An arginine on one of the target's helices lies among the heavy-chain loops of the starting antibody Fv, paired with aspartates and flanked by aromatic and aliphatic side chains. The target is ribosomal RNA large subunit methyltransferase H from Gammaproteobacteria, possibly a single domain of it. All structures and effects on binding are a prediction model's presumably reasonable estimates, not measurements.

Target sequence: MILNHYGIEQKVIKLNLIYIKNSKTKYIKEFENDLITRIKRLIEIKTIPLSHKKKFSSNKELINHEGELFMKELKDIDIFYCFDKEGEKFNSENFSKLIFSQNKTIHLIIGGAFGISADVKTKAKKLISFSDMEFSHEIFRIMLLEQIYRAQCIFTNHPYHQN

Starting Fv: VH: QVQLVQSGAEVKKPGASVKVSCKASGYTFTDADMHWVRQAPGQRLEWMGWIFLGSGYTRYSQKFQDRVTITRDTSTTTAYMELSSLRSEDTAVYYCALDLYSLGTLAFQIWGQGTMVTVSS VL: DIVMTQSPDSLAVSLGERATINCKSSQSLYDELQEKNYLAWYQQKPGQPPNLLIYWASTRASGVPDRFSGSGSGTDFTLTISSLQAEDVAVYYCHQSYTVQDTFGGGTKVEIK

Computed backbone of the complex, before any changes:
């Protein structure tokens, strides 16, 4: 709950970003760092990497194993969100409302290179889509971070976001 | 050069309010967050709140949220911190400090000189 | 709130010798994606405002002499002054900005022995 100077309680937004760890170029790393630093000004964001060392003979086996990692991490979490182009369409204003209306920690799930297993998607509170276009998982994570920062700017009426 | 110049020392009675000003120069005023931090004699630094200088949006520490108001005036490049219902334990030096967007560190790179506020009967 | 604990409360070091100051946080300050710790160190001399020395646990701020270095990660952090100078007599504070409620350590007073 967030208060202004007349004693209205200020709510702290907590956000867990759960993702499959990958190698990054210096450019991607620097851009993600800048966005997360900006997000941390108002949102308590925690980034949670999941990884494995096993090699798989097929993409289906990889996706299923990544799904097991997600399910383990999420075992005590009732409400989480996944991103999928087939999901419900969100614009920046509606995404800001999703983030800043929450009373509980927000859990956002980003799949690996080949997407998210059906088991994880079936248990998600909502599948979210920002676009009908395909993006690499690397680019999508940057887009998600940018939209989280933009959501913060919408909430604070910062000029970064102009309608 | 970025500079923060604060208003002069104040002596107040319990129950009164104090408003400390912080005038900024040497940067684009809206390209930073300004924080307020106080230090009672012999005590650690205590964060009070901040303001997005570009939007005027504020956030306060839970300890001070009922008594502190932070504002800014972009035309004079000045920020203000007002603390109400003063108590003797509010005797402290009050600092403004900048977190410049260009560095993106969430650390306080530039500090004002401090304003001593003394609360005594 | 994250509790920041510094040790020792004070220390005396001979000129030219190494001074070591420790800071411990009650929670991790490390962001896995950024690979950064949101921990800063400040120097404060009597009658002066704090002066930023180190940010991201180990990055020296502009103009800070090479004898100041920061290290550590997660919950345990160290400020080292490799060769103490007379002008380094001050109180040193750690500061976490990992959460939206910034907190500072209790300070460590450094003196010449």
């Amino acid at each position: 709950m967030i208060l202004n100077h007349y004693g209205i309680e200020q709510k702290v937004i907590k956000l867990n970003l759960i993702y499959i760890k990958n190698s990054k170029t210096k450019y991607i790393k620097e851009f993600e760092n800048d966005l997360i630093t900006r997000i941390k000004r108002l949102i308590e964001i925690k980034t949670i990497p999941l990884s494995h060392k096993k090699k798989f003979s097929s993409n289906k086996e990889l996706i299923n194993h990544e799904g097991e990692l997600f399910m383990k991490e999420l075992k005590d979490i009732d409400i989480f969100y996944c991103f999928d182009k087939e999901g419900e369409k969100f614009n920046s204003e509606n995404f800001s409302k999703l983030i800043f209306s929450q009373n509980k920690t927000i859990h956002l799930i980003i799949g690996g290179a080949f997407g998210i297993s059906a088991d994880v998607k079936t248990k998600a509170k909502k599948l979210i889509s920002f676009s009908d276009m395909e993006f690499s998982h690397e680019i999508f994570r940057i887009m998600l971070l940018e939209q989280i920062y933009r959501a913060q700017c919408i909430f604070t009426n910062h000029p970064y976001h102009q309608n | 050069q970025v500079q923060l110049v604060q208003s002069g020392a104040e002596v107040k009675k319990p129950g009164a309010s104090v408003k400390v000003s912080c005038k900024a120069s040497g940067y684009t005023f809206t390209d930073a967050d300004m924080h307020w931090v106080r230090q009672a004699p012999g005590q650690r630094l205590e964060w009070m709140g901040w303001i997005f200088l570009g939007s005027g949006y504020t956030r306060y520490s839970q300890k001070f949220q009922d008594r502190v108001t932070i504002t800014r005036d972009t035309s004079t490049t000045t920020a203000y911190m007002e603390l109400s219902s003063l108590r003797s334990e509010d005797t402290a030096v009050y600092y403004c400090a900048l977190d410049l967007y260009s560095l993106g560190t969430l650390a306080f790179q530039i500090w004002g000189q401090g304003t001593m506020v003394t609360v005594s009967s | 709130d994250i509790v920041m604990t510094q040790s020792p409360d004070s220390l005396a070091v001979s000129l030219g010798e190494r001074a070591t100051i420790n800071c411990k946080s009650s929670q991790s300050l490390y962001d896995e994606l950024q690979e950064k710790n949101y921990l800063a160190w400040y120097q404060q001399k009597p009658g002066q405002p704090p002066n930023l020395l180190i940010y991201w646990a180990s990055t020296r701020a502009s103009g800070v002499p090479d004898r100041f270095s920061g290290s550590g990660s997660g919950t345990d952090f160290t400020l080292t002054i490799s060769s103490l100078q007379a002008e380094d007599v001050a109180v040193y504070y750690c500061h976490q900005s990992y959460t939206v409620q910034d907190t500072f350590g209790g300070g460590t007073k450094v003196e010449i022995k």

Numbering is sequential along each chain, and antibody residues are marked heavy or light. The arginine is target R41. Beside it, heavy CDR-H2 covers target L42 and T156, while light CDR-L1 spans the helix around target I36 and the strand at T47. Each trial is compared with the parent, the best design so far.

The first trial makes heavy F52I in CDR-H2, where the phenylalanine rests against target R41 and T156. The edit is predicted to improve binding greatly and is carried forward. The isoleucine touches only target T156, heavy W50 trades target L42 for R41, and light K36 meets target N33. A smaller aliphatic side chain may let the neighbouring residues settle more comfortably.

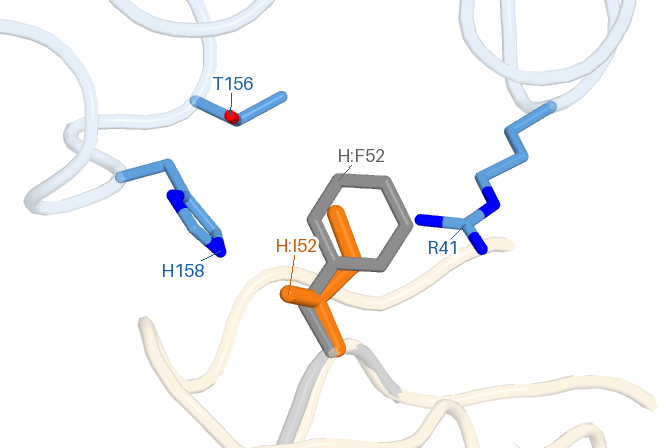
Heavy F52I with target R41, T156 and H158, showing the old side chain in gray, the new one in orange and target residues in blue. In every panel, a dashed line is a polar contact in that particular model; the text goes by what most predictions agree on, which may be fewer bonds.

Light Y98V replaces a CDR-L3 tyrosine that only grazes target K40, I45 and K46. The variant is far inferior by the score, and the model cannot place it with confidence. Such faint contacts do not explain the loss, though the ring may support the surrounding loops.

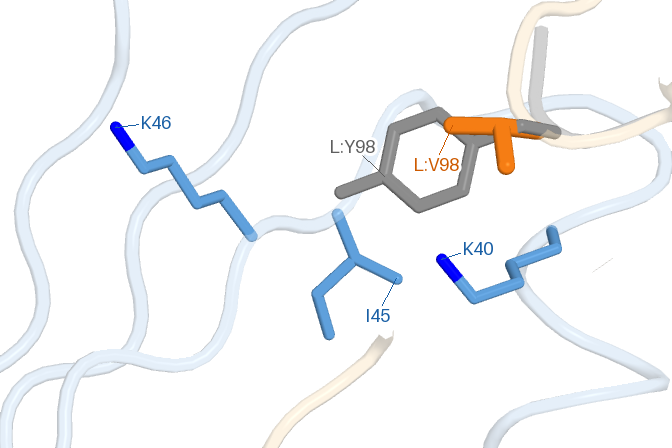
Light Y98V with target K40, I45 and K46.

The next trial pairs heavy G104S, at a CDR-H3 glycine just brushing target T37, with light V100D, at a CDR-L3 valine lying against target L42. Together they are predicted to impair binding severely, and no reliable pose emerges. A charge beside a hydrophobic leucine is a plausible cost, but the two edits cannot be separated.

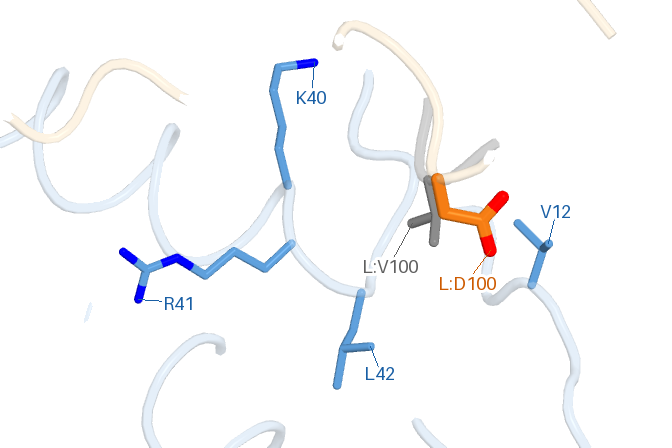
Light V100D with target V12, K40, R41 and L42.

Light E35D shortens a CDR-L1 glutamate that forms a salt bridge with target K29. The result is inferior by the score. The aspartate holds no lasting contact, and the backbone hydrogen bond from light E32 to target T47 also disappears. The charge is unchanged, so the shorter side chain probably fails to reach the lysine.

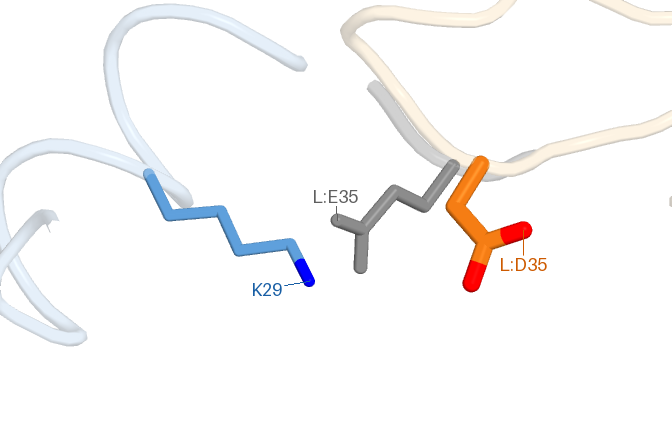
Light E35D with target K29.

In CDR-H1, heavy D33Q replaces an aspartate that is salt-bridged to target R41. The edit is predicted to impair binding sharply. The glutamine still touches and hydrogen-bonds to the arginine, while heavy W50 regains target L42 and light K36 leaves target N33. A neutral hydrogen bond appears to be a poor substitute for the charge pair.

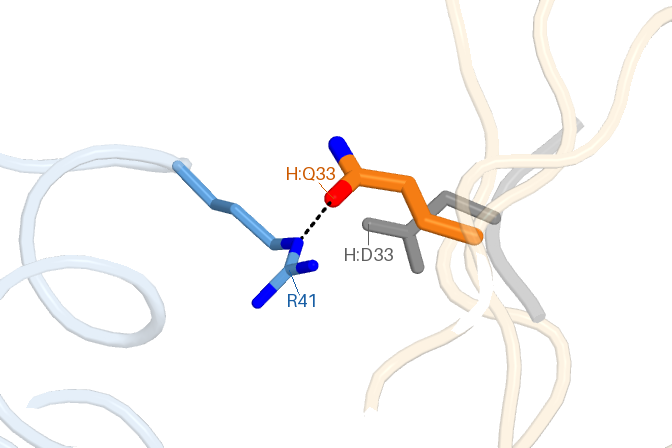
Heavy D33Q with target R41.

Light E32D alters a CDR-L1 residue that lies against target P49 and bonds through its backbone to T47. By the score, the variant is inferior to the parent. Yet the aspartate keeps both contacts and adds a hydrogen bond to target Y19 and a salt bridge with K21. The contacts do not account for this result.

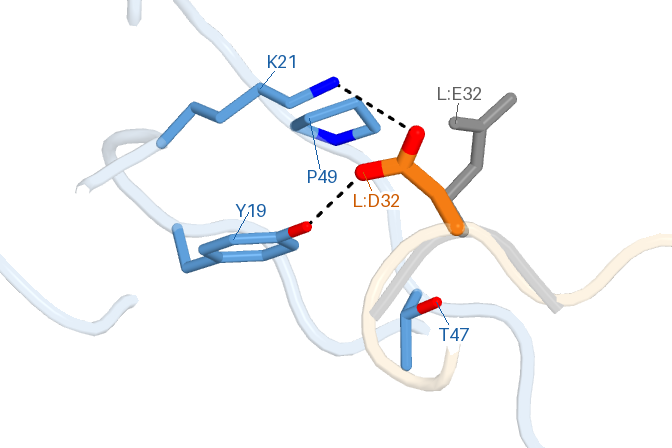
Light E32D with target Y19, K21, T47 and P49.

Heavy R59S removes a CDR-H2 arginine that leans on target Q10 and L42 and hydrogen-bonds to the backbone of K11. This is predicted to impair binding. The serine makes no persistent contact, and framework residues heavy Y60 and Q65 lose their hydrogen bonds to target Q10. The long arginine probably steadies this edge of the interface.

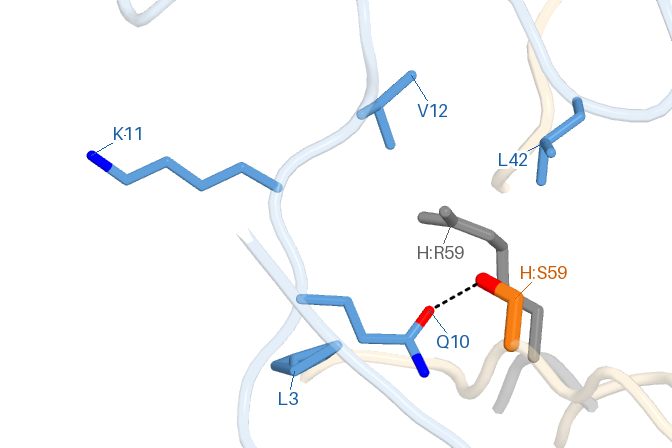
Heavy R59S with target L3, Q10, K11, V12 and L42.

Heavy I52Y puts a ring back where the isoleucine touches target T156. The parent remains superior by the score. The tyrosine keeps that contact, reaches target H158 and hydrogen-bonds to Q152. Since both phenylalanine and tyrosine trail isoleucine, the position seems to favor a compact side chain over a wider reach.

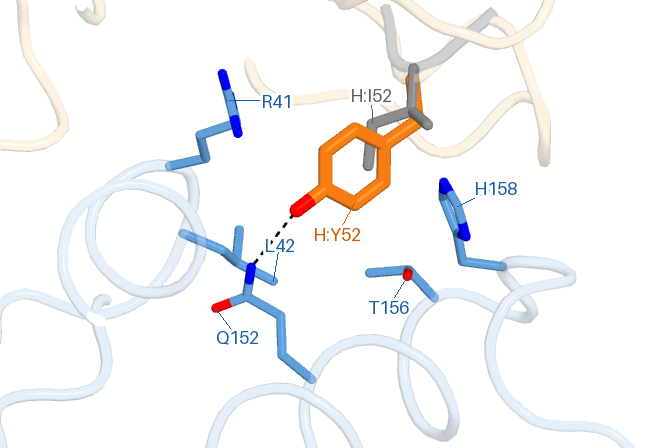
Heavy I52Y with target R41, L42, Q152, T156 and H158.

Heavy G104N adds a side chain at the glycine that skims target T37. It is predicted to improve binding, and the variant becomes the parent. The asparagine settles against target T37 and hydrogen-bonds to R41 and to both the side chain and backbone of D34. An amide can donate and accept hydrogen bonds, which likely suits a spot between an acid and a base.

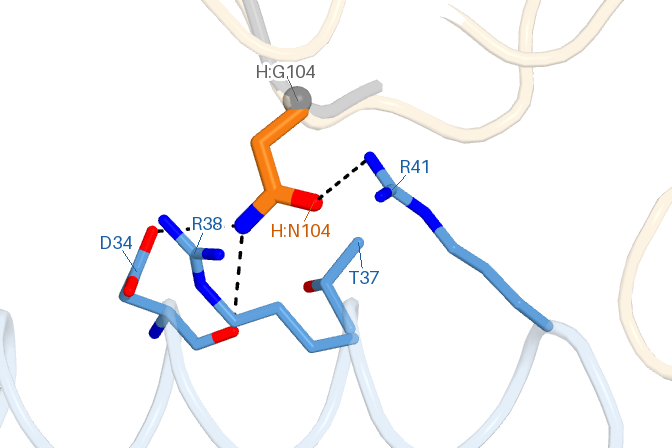
Heavy G104N with target D34, T37, R38 and R41.

Nearby in CDR-H3, heavy L106N replaces a leucine lying across target T37, K40 and R41. The variant proves far inferior by the score. Its asparagine retains only target T37, and heavy N104 loses its hold on target D34 and T37, although heavy S55 gains target H158. The leucine probably covers the nonpolar stems of the lysine and arginine and helps position the loop.

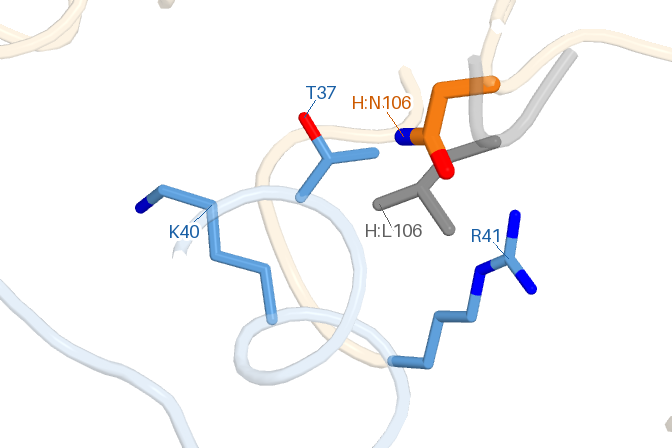
Heavy L106N with target T37, K40 and R41.

Heavy Y101D exchanges a CDR-H3 tyrosine that rests on target R41 for an acid. The edit is predicted to impair binding greatly, leaving no trustworthy pose. Although aspartate complements the arginine's charge, it presumably cannot replace the broad surface of the ring.

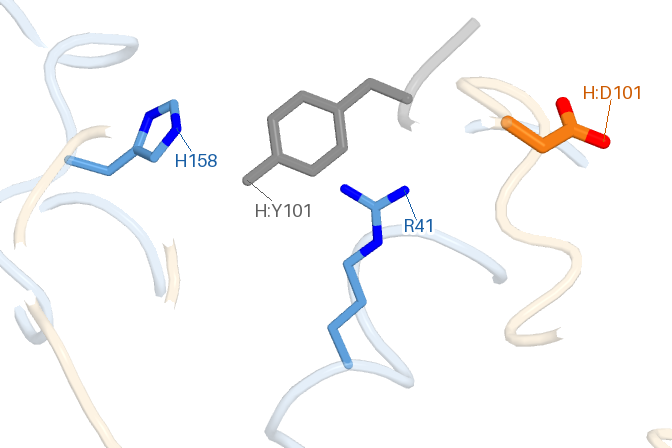
Heavy Y101D, laid onto the earlier design's pose, with target R41 and H158.

Another trial combines heavy N104E with light Q34L. The asparagine bonds to target D34 and R41 and touches T37, while the CDR-L1 glutamine contacts target N33 and I36 and hydrogen-bonds to T37 and the N33 backbone. The pair is far inferior by the score. The glutamate bonds to target N33 but sits close to the like charge of D34. The leucine touches target E32, N33 and I36 without hydrogen bonds. Among other shifts, light D31 loses its salt bridge with target K40. Repulsion and lost polar contacts may both contribute, and neither edit can be singled out.

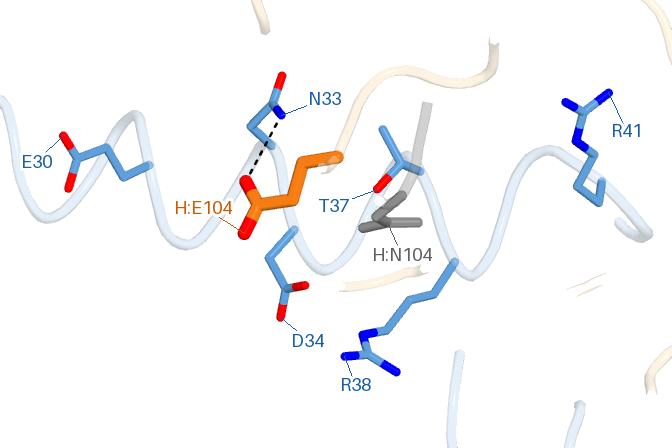
Heavy N104E with target E30, N33, D34, T37, R38 and R41.

Heavy S55K and light D31E are then made together. The CDR-H2 serine hydrogen-bonds to the backbone of target T156, and the CDR-L1 aspartate contacts target K40 through a salt bridge and T47 through a hydrogen bond. The combination is predicted to improve binding, and both edits are kept. The lysine lies along target T156 and N157, bonding to T156 and the C153 backbone. The glutamate gives up target K40 but touches I36 and bonds to both the side chain and backbone of T47. Light Y98 now engages target K40, and heavy Y101 takes up a hydrogen bond to target R41 as heavy N104 loses its own. Light E32 also loses its backbone bond to target T47. Longer reach may help at either position, but the credit belongs to the pair.

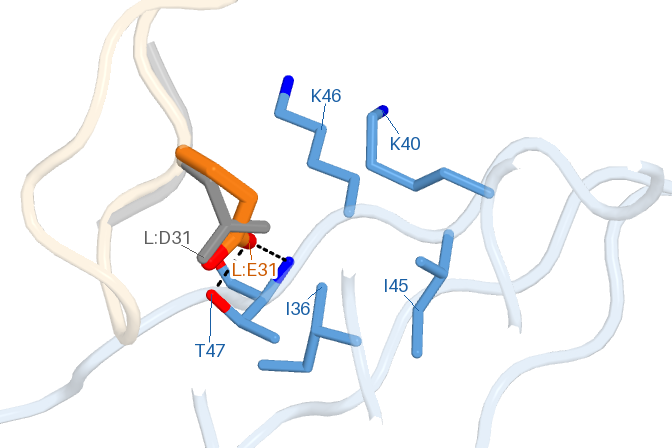
Light D31E with target I36, K40, I45, K46 and T47.

Light V100I enlarges the valine, which in this parent touches target V12, L42 and E44 and bonds to E44 through its backbone. The variant is about level by the score and is not adopted. The isoleucine preserves the contacts with target L42 and E44 but loses V12, and light Y98 no longer rests on target K40. The extra carbon appears tolerated without adding anything useful.

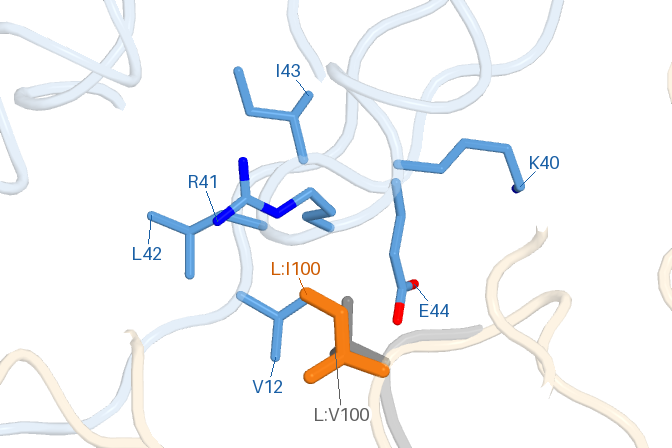
Light V100I with target V12, K40, R41, L42, I43 and E44.

Light L33M and light K36M both fall in CDR-L1. The leucine nestles among target Y19, E32, I36, T47 and R141, with backbone bonds to K24 and T47, and the lysine touches target N33. Predicted binding is essentially unchanged, so the parent stays. Light M33 fills the same pocket but drops the bond to target K24, and light M36 scarcely reaches target N33. Heavy N104 gains target R38, while light Y98 loses its packing against target K40. The pocket seems to accept either hydrophobic side chain, although opposing effects of the two edits could cancel.

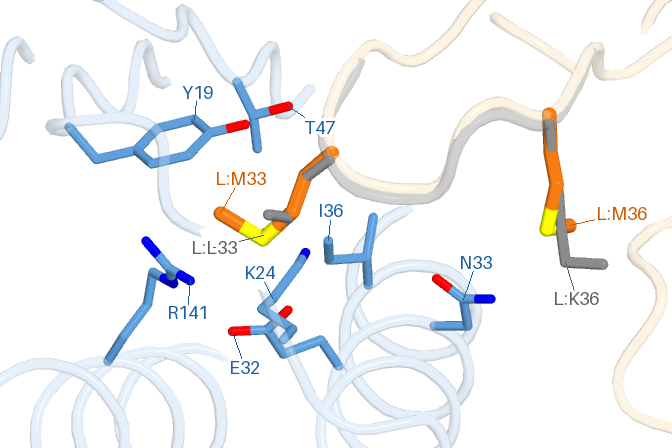
Light L33M and light K36M with target Y19, K24, E32, N33, I36, T47 and R141.

The best design overall carries heavy F52I, S55K and G104N with light D31E. It is far superior to the start by the score, and its interface is modelled with confidence.

Final Fv: VH: QVQLVQSGAEVKKPGASVKVSCKASGYTFTDADMHWVRQAPGQRLEWMGWIILGKGYTRYSQKFQDRVTITRDTSTTTAYMELSSLRSEDTAVYYCALDLYSLNTLAFQIWGQGTMVTVSS VL: DIVMTQSPDSLAVSLGERATINCKSSQSLYEELQEKNYLAWYQQKPGQPPNLLIYWASTRASGVPDRFSGSGSGTDFTLTISSLQAEDVAVYYCHQSYTVQDTFGGGTKVEIK

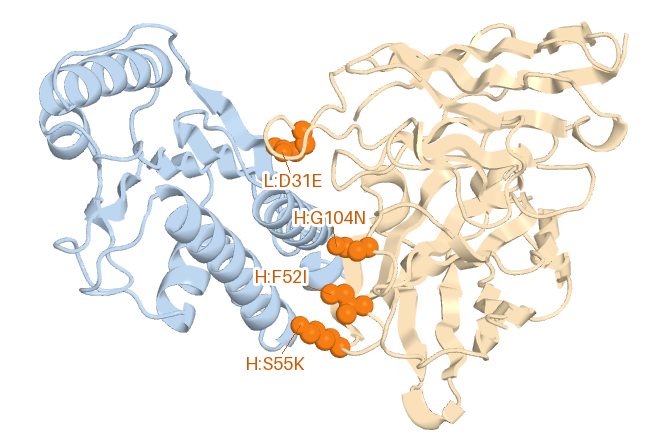
The whole final complex, with the target in pale blue, the binder in pale orange and side chains that differ from the start as orange spheres.

The predictions favor a binder that surrounds target R41 with an acid at heavy 33, an aromatic ring at heavy 101 and a hydrophobic side chain at heavy 106. They also favor a compact aliphatic residue at heavy 52 against target T156, and a neutral amide at heavy 104 beside target D34. At the edges, long side chains do well, with heavy R59 reaching target Q10 and K11 and light E35 reaching target K29. Heavy K55 and light E31 are supported only as a pair. On the light chain, the better designs keep tyrosine at 98, glutamate at 32, and hydrophobic residues at 33 and 100, facing target I36 and L42 respectively.

The predictions argue against neutralizing heavy D33, trading the ring or leucine around target R41 for small polar residues, returning an aromatic to heavy 52, and shortening the edge side chains. Acids beside target D34 or L42 also look unfavorable, though each is tested only alongside another edit. Added contacts alone are an unreliable guide, since light E32D and heavy I52Y both gain them and are still predicted to impair binding.